The chemical problem at this site is a mixed surface: a strand rich in arginine and valine runs beside a helix whose hydrophobic side chains sit among glutamates. A binder has to accommodate backbone hydrogen-bonding groups, nonpolar patches and both signs of charge. The target is a HicB family antitoxin from a type II toxin-antitoxin system of a Polyangiaceae bacterium, possibly just one domain of it.

Target sequence: MKSGRGVRVVRQDDGKLAARLPGRPECVGYGTTDVEAIAELFAVRTELEGHDAPRLRPADDGGWWAESARHPGCTARGETPAEAIAAVRRMEERWR

The starting design is a 92-residue minibinder: GKKIVITIDITIEEKDGKLIITIKISDDDGSSTTEIVFDGFDDLSDEDKETLFKALSASLLAGADEVFLPLDDDTERIFRLLYDVFKARRAQ

Here is the predicted structure of the unmutated complex.
């Protein structure tokens, strides 16, 4: 198999699948099937490459923080990038 | 032991007013191909999207160490379509 650009899906120790892009650790999706994990990965990538993309950073406990580009200080935590992004989008809806 | 990698290749062909989606699943030992035919790309129903989702989910094989999905325009287009299905399942 030649080196090339693509999504790699790997089974984790807990049995869940993780879909990742090379060189982009925050761009990851999870699922019980390959399709589910890959779909979540593309959803995360879309959010991170879109207008007003939230900023992601690892949390000390192994989860993720997301900060809104629209509202400084609007942050939310999730166990995965997808969950952190979803959480910050819900916080944005309530932000004044 | 040797790492087992399954590669999924997706192609889209429009022919005679039909949308033909070909899913090829391969490893070092061989390959298999599944064809799914729809009436049109712009008119895919929720049922059509579920059929595609199920076909791609059925491709996951026990015993594989890794699944590899090369990125190209056809593959990304398919997964954008499936995003609505994935999102709907999460909302329930």
């Amino acid at each position: 198999m030649k080196s090339g650009r693509g999504v790699r899906v790997v089974r984790q120790d807990d049995g869940k699948l993780a879909a990742r892009l090379p060189g982009r650790p925050e761009c990851v999706g999870y699922g019980t099937t390959d399709v589910e994990a890959i779909a979540e990965l593309f959803a995360v990538r879309t959010e991170l490459e879109g207008h007003d993309a939230p900023r992601l950073r690892p949390a000390d406990d192994g989860g993720w923080w997301a900060e809104s580009a629209r509202h400084p200080g609007c942050t939310a935590r999730g166990e995965t990038p997808a969950e952190a992004i979803a959480a910050v989008r819900r916080m944005e809806e309530r932000w004044r | 032991g040797k790492k087992i990698v399954i590669t999924i290749d997706i192609t889209i062909e429009e022919k005679d007013g039909k949308l033909i989606i070909t899913i090829k699943i391969s490893d070092d030992d061989g390959s298999s191909t599944t064809e799914i035919v729809f009436d049109g790309f712009d008119d895919l129903s929720d049922e059509d999207k579920e059929t595609l989702f199920k076909a791609l989910s059925a491709s996951l094989l026990a015993g594989a160490d890794e699944v590899f999905l090369p990125l190209d325009d056809d593959t990304e287009r398919i997964f954008r379509l499936l995003y609505d299905v994935f999102k709907a399942r999460r909302a329930q």

Every structure and outcome here is computed, so each verdict reflects a prediction rather than an experiment.

At the start, the binder's fourth strand pairs with the target strand at R5, V7 and V9. Its second helix lies along the target helix from V35 to R45, and its first helix touches target D34 and V35. Each trial modifies the incumbent, the best design so far, and is compared with it. Replacements are always in the binder, and target residues are labelled as such.

Trial 1 combines P70T and F79L, and comes out far behind in the prediction. P70, in the fourth strand, only grazes target R5 and G6, while F79, in the second helix, covers target V35, I38 and F42. The variant has no reliable placement on the target. Losing the aromatic ring is a plausible cause, but this pair cannot establish that.

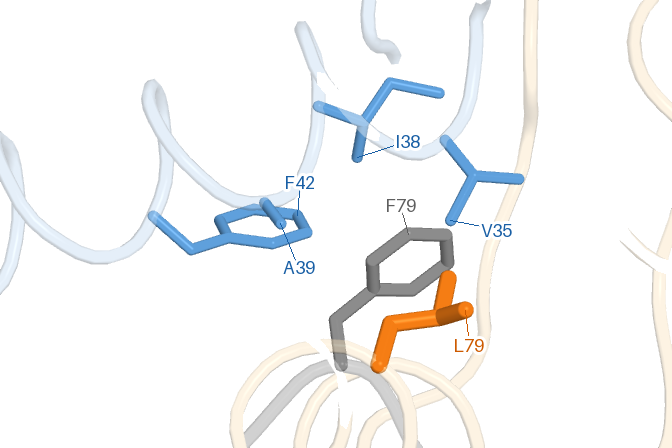
F79L beside target V35, I38, A39 and F42, with the old side chain in gray, the new one in orange and target residues in blue. These views use one predicted model apiece and draw its polar contacts as dashes; the text goes by what most predictions agree on, which may be fewer bonds.

In trial 2, F68D with L71A reduces predicted binding. Both sit in the pairing strand. D68 forms a salt bridge with target R8 but gives up the ring's packing on target R5, G6 and R8. A71 loses leucine's contact with target F42 and trades a backbone hydrogen bond to target R5 for one to target R45. The new polar contacts apparently do not repay the lost packing.

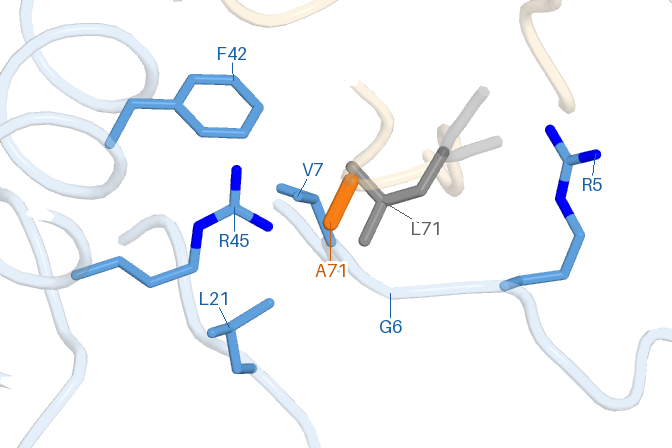
L71A with target R5, V7, F42 and R45.

Trial 3 tries F53M and F86K, which leave predicted binding essentially unchanged. In the first helix, methionine keeps the contact with target V35. In the second, K86 exchanges packing on target E36, A39 and E40 for a salt bridge to target E40, a natural pairing on this acidic stretch. Neither ring seems essential, but the incumbent stays.

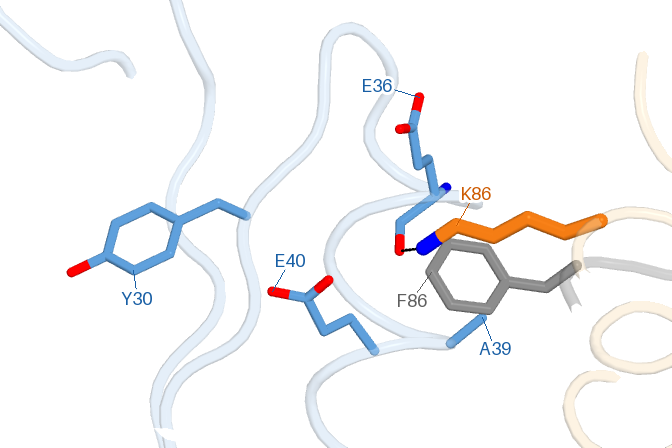
F86K with target Y30, E36, A39 and E40.

I8L, V67F and E76D, in trial 4, are predicted to be severely damaging. I8, in the first strand, has no lasting target contact. V67 pairs through its backbone with target V9, and E76, in the second helix, packs on target F42 and forms a salt bridge with target R45. A ring might crowd the strand, or aspartate might fall short, but no dependable complex emerges to tell us.

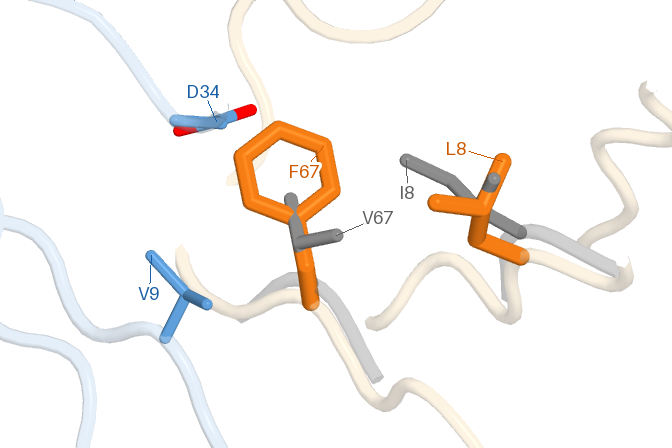
V67F and I8L, with target V9 and D34.

Trial 5 pairs I8T with E76W, and predicted binding is greatly reduced. Tryptophan cannot keep the salt bridge to target R45, and threonine puts a polar group at a position that may support the binder's fold. The docking becomes uncertain, and either change could be responsible.

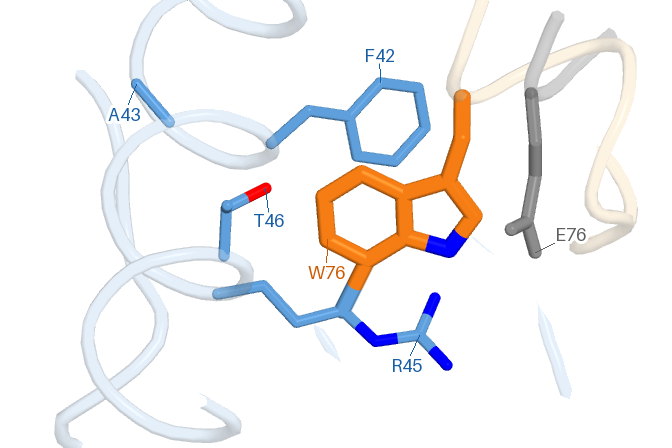
E76W with target F42, A43, R45 and T46.

Trial 6 brings V67Y, L69H and P70T, and falls far behind in the prediction, with no trustworthy binding arrangement. All three lie in the pairing strand, where L69 hydrogen-bonds to the backbone of target V7 and packs on target I38. A polar histidine may fit that hydrophobic spot poorly, and tyrosine at 67 adds considerable bulk.

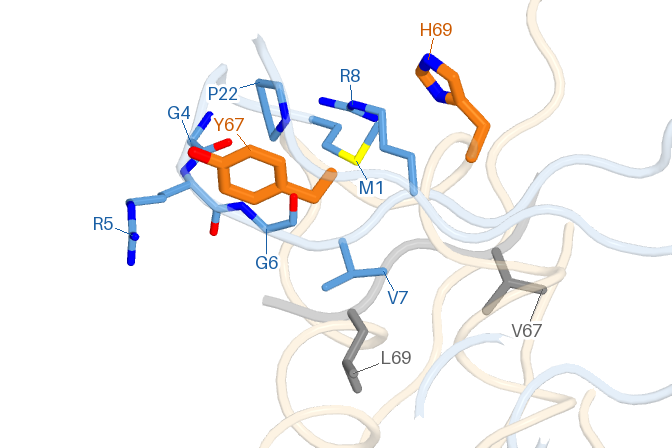
L69H and V67Y laid onto the earlier design's pose, with target R5, G6, V7 and R8.

With I12V, L69M and F86V in trial 7, predicted binding is improved. Position 12 has no steady target contact before or after. M69 keeps the backbone bond and extends its packing from target I38 to target V7 and F42, as a flexible hydrophobic chain can. V86 touches only target E36, while binder Y83 and R90 gain packing on target E40 and E36, respectively. The credit cannot be divided, and all three are carried forward.

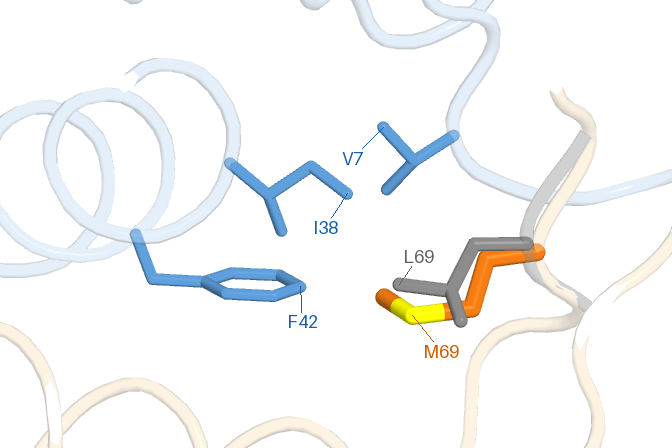
L69M with target V7, I38 and F42.

Trial 8 tests F68H alone, and it is predicted to be tolerated. Phenylalanine here covers target G4, R5, G6 and R8, whereas histidine touches only target R8. A ring against that arginine may be enough. With no gain, F68 stays.

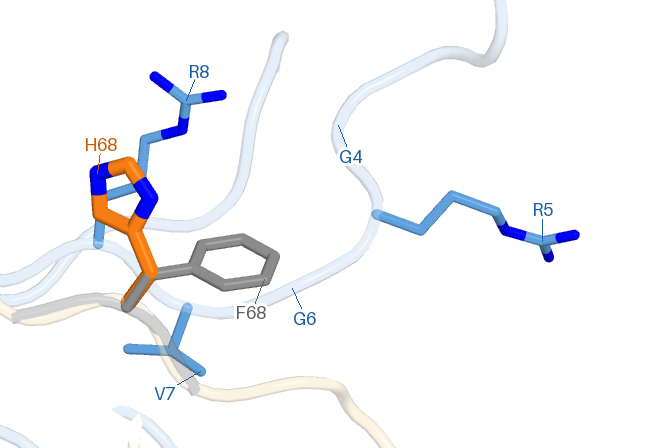
F68H with target G4, R5, G6, V7 and R8.

L71V, in trial 9, comes out ahead in the prediction. The incumbent's L71 packs on target F42 but no longer makes the backbone bond to target R5. Valine restores it, keeps the packing and adds target G6 and V7, although binder E66 and F68 lose contact with target V10 and R5, respectively. Valine's branched shape probably suits the strand while retaining hydrophobic bulk that alanine lacks. V71 joins the incumbent.

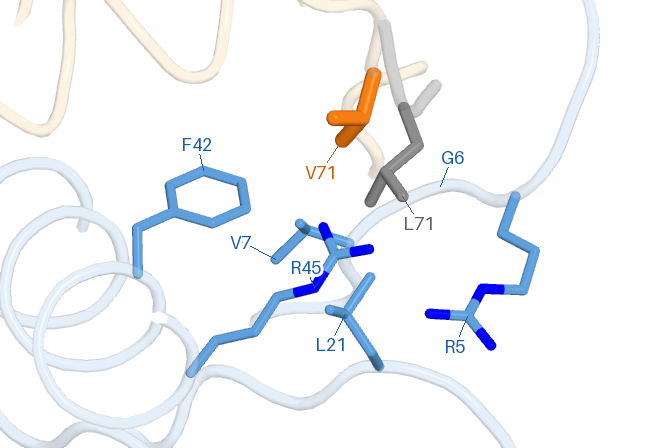
L71V with target R5, G6, V7 and F42.

Trial 10 introduces D65I and D72L, which are predicted to be very damaging. These loop aspartates flank the pairing strand: D65 brushes target V9, V10 and R11, and D72 rests on target K2. The variant cannot be positioned with confidence. Replacing acids with hydrophobic groups near basic target residues plausibly spoils the charge match.

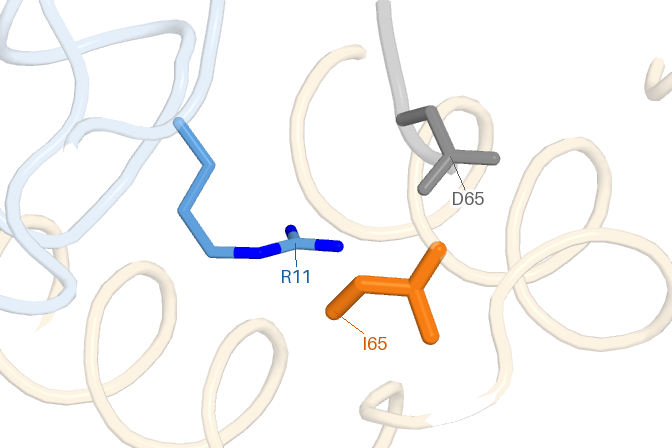
D65I laid onto the earlier design's pose, with target R11.

In trial 11, E66Y and R80N sharply reduce predicted binding. E66 packs on target R8 and forms a salt bridge with it, while R80, in the second helix, only skims target T46. The lost charge pair is the more obvious suspect, but the replacements come together and yield no convincing complex.

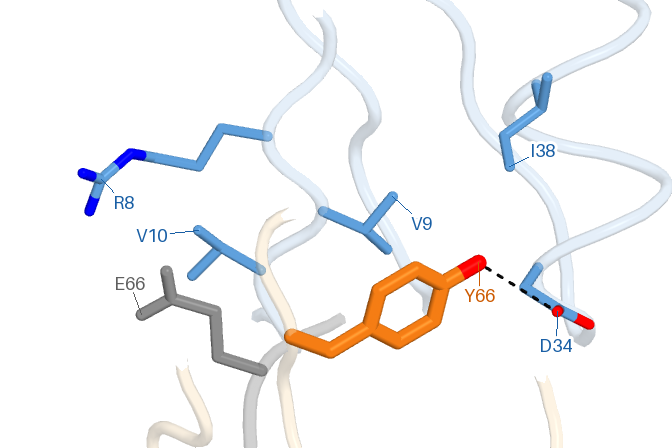
E66Y with target R8, V9 and V10.

Trial 12, L60V with V67I, finishes about level in the prediction. Shortening L60 in the first helix removes its contact with target D34. I67 picks up that contact while keeping valine's backbone bond and packing with target V9. The changes may offset each other, and neither is kept.

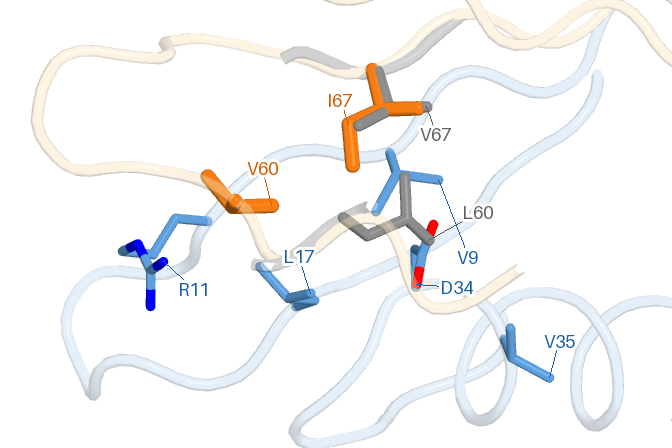
V67I and L60V with target V9, D34 and V35.

Trial 13 tests F79L by itself, and it lands far behind in the prediction. Phenylalanine spans target V35, I38, A39 and F42, but leucine reaches only target I38 and F42. The patch seems to need the ring's breadth, and this loss could also account for trial 1.

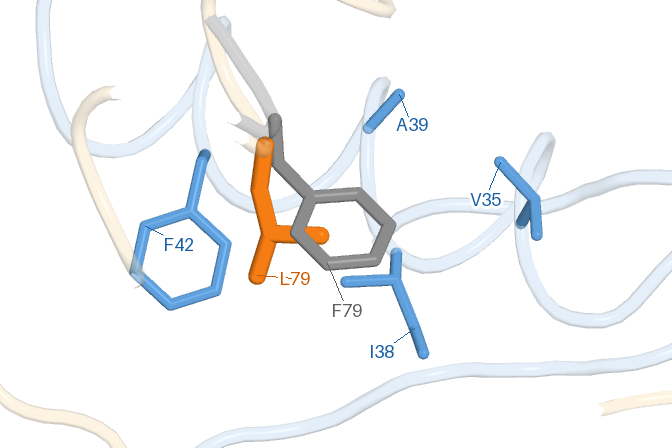
F79L with target V35, I38, A39 and F42.

S57N and P70T, in trial 14, are predicted to be advantageous. S57, in the first helix, scarcely reaches target V35. The longer asparagine packs on target T33 and V35 and hydrogen-bonds to target T33. T70 now rests on target G4, and binder D65 gains a backbone bond with target R11, extending the strand pairing, though some packing elsewhere is lost. Both replacements are carried forward with shared credit. Evidently T70 can belong to a favorable design, despite trials 1 and 6.

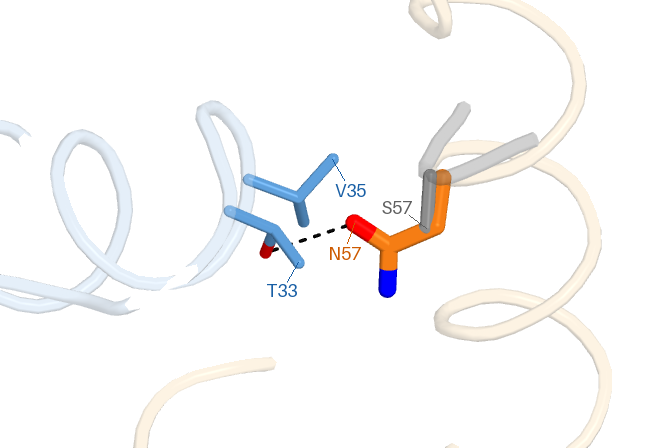
S57N with target T33 and V35.

Trial 15 combines F41E, F68H and V86I, and predicted binding drops greatly. Loop position 41 has no steady target contact in either form, H68 still packs on target R8, and I86 still packs on target E36. Elsewhere some packing is gained and some lost, including binder R80 on target F42. F68H was tolerated earlier, which points tentatively to the other two.

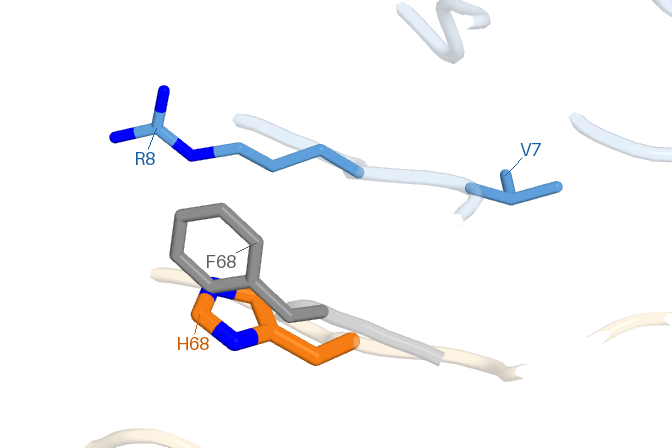
F68H with target V7 and R8.

D65Q and R90N put trial 16 far behind in the prediction. Q65 keeps the backbone bond with target R11 but loses the salt bridge. R90, in the second helix, had formed salt bridges with target E36 and E40 and a hydrogen bond to the backbone of target Y30; the short, neutral asparagine keeps none of these. Binder Y83 also loses its hydrogen bond to target E40. Charge pairing probably matters, though the two sites are not separated.

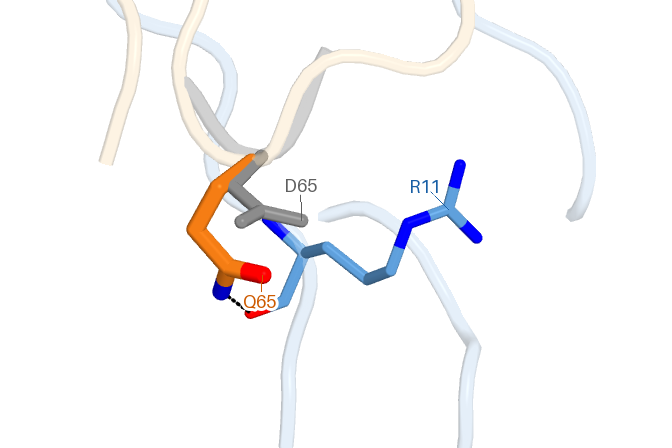
D65Q with target R11.

Trial 17 makes the single replacement I36L, and predicted binding is reduced. This third-strand position has no steady target contact either way. Packing shifts in both directions across the interface, perhaps through the binder's fold, but the contacts give no clear explanation.

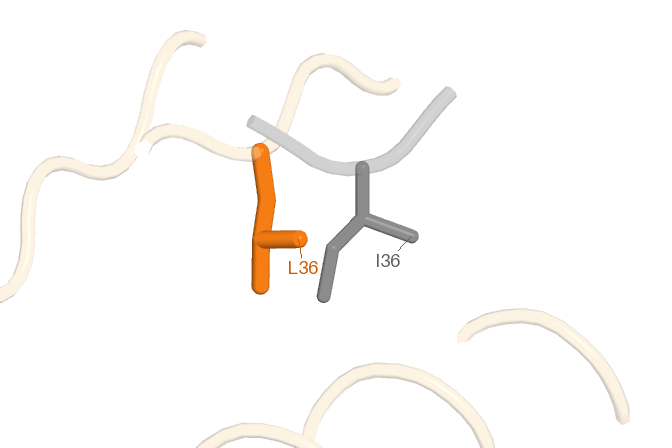
I36L, with no target residue close enough to be drawn.

Trial 18 isolates V86I, which is predicted to be strongly damaging. Both side chains pack on target E36, but the variant loses the salt bridge from binder D65 to target R11 and the hydrogen bond from binder Y83 to target E40. Binder K3 also comes near the like-charged target R8. Size alone cannot explain this, since phenylalanine and lysine both fit here in earlier designs. A subtle shift in docking is possible.

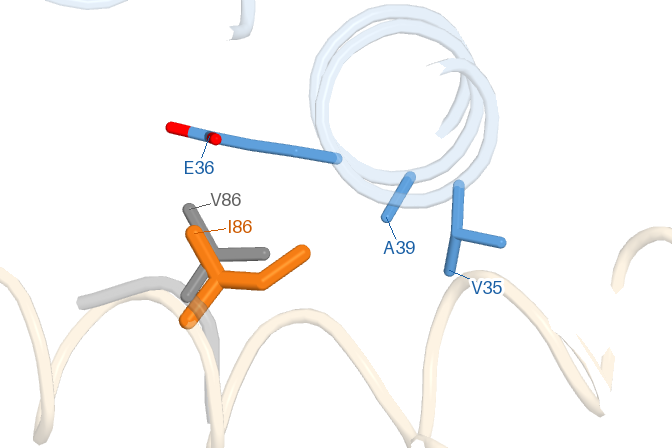
V86I with target V35, E36 and A39.

In trial 19, S31T with V86I again comes out far behind in the prediction. Position 31, in the third strand, stays without a steady target contact, and I86 still touches target E36. Despite some new packing, the salt bridges from binder D65 and D73 to target R11 and R5, respectively, disappear. V86I alone may well account for the result.

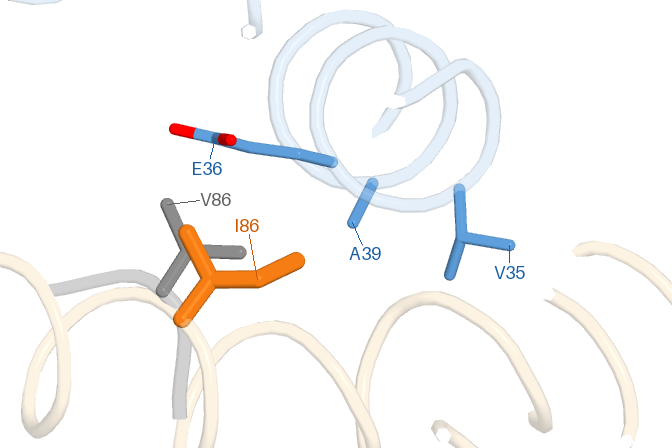
V86I with target V35, E36 and A39.

The best design overall is the one from trial 14, carrying I12V, S57N, L69M, P70T, L71V and F86V. Its modelled interface is confident, and its predicted binding is far better than that of the starting design.

Final sequence: GKKIVITIDITVEEKDGKLIITIKISDDDGSSTTEIVFDGFDDLSDEDKETLFKALNASLLAGADEVFMTVDDDTERIFRLLYDVVKARRAQ

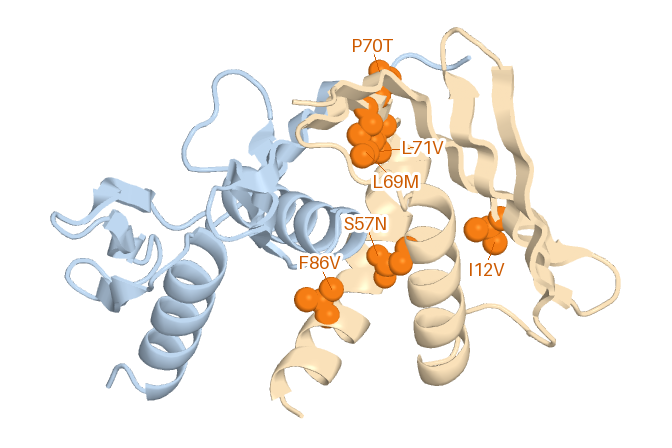
The final complex, with the target in pale blue, the binder in pale orange and side chains that differ from the start as orange spheres.

For this target, the predictions favor a binder strand that pairs through positions 65, 67, 69 and 71 with target R11, V9, V7 and R5. Suitable side chains are valine or isoleucine at 67, a flexible hydrophobic residue such as methionine at 69, and valine at 71, with a ring at 68 against target R8. The helical patch of target V35, I38 and F42 is best covered by F79, with N57 reaching target T33 at its edge.

Around that core, the favored designs match charges: binder D65, E66 and E76 meet target R11, R8 and R45, respectively, while binder R90 meets target E36 and E40. That evidence comes from combined replacements, as does the warning against large rings at 67. The clearest things to avoid, each predicted to be damaging on its own, are leucine at 79, isoleucine at 86 and, less severely, leucine at 36.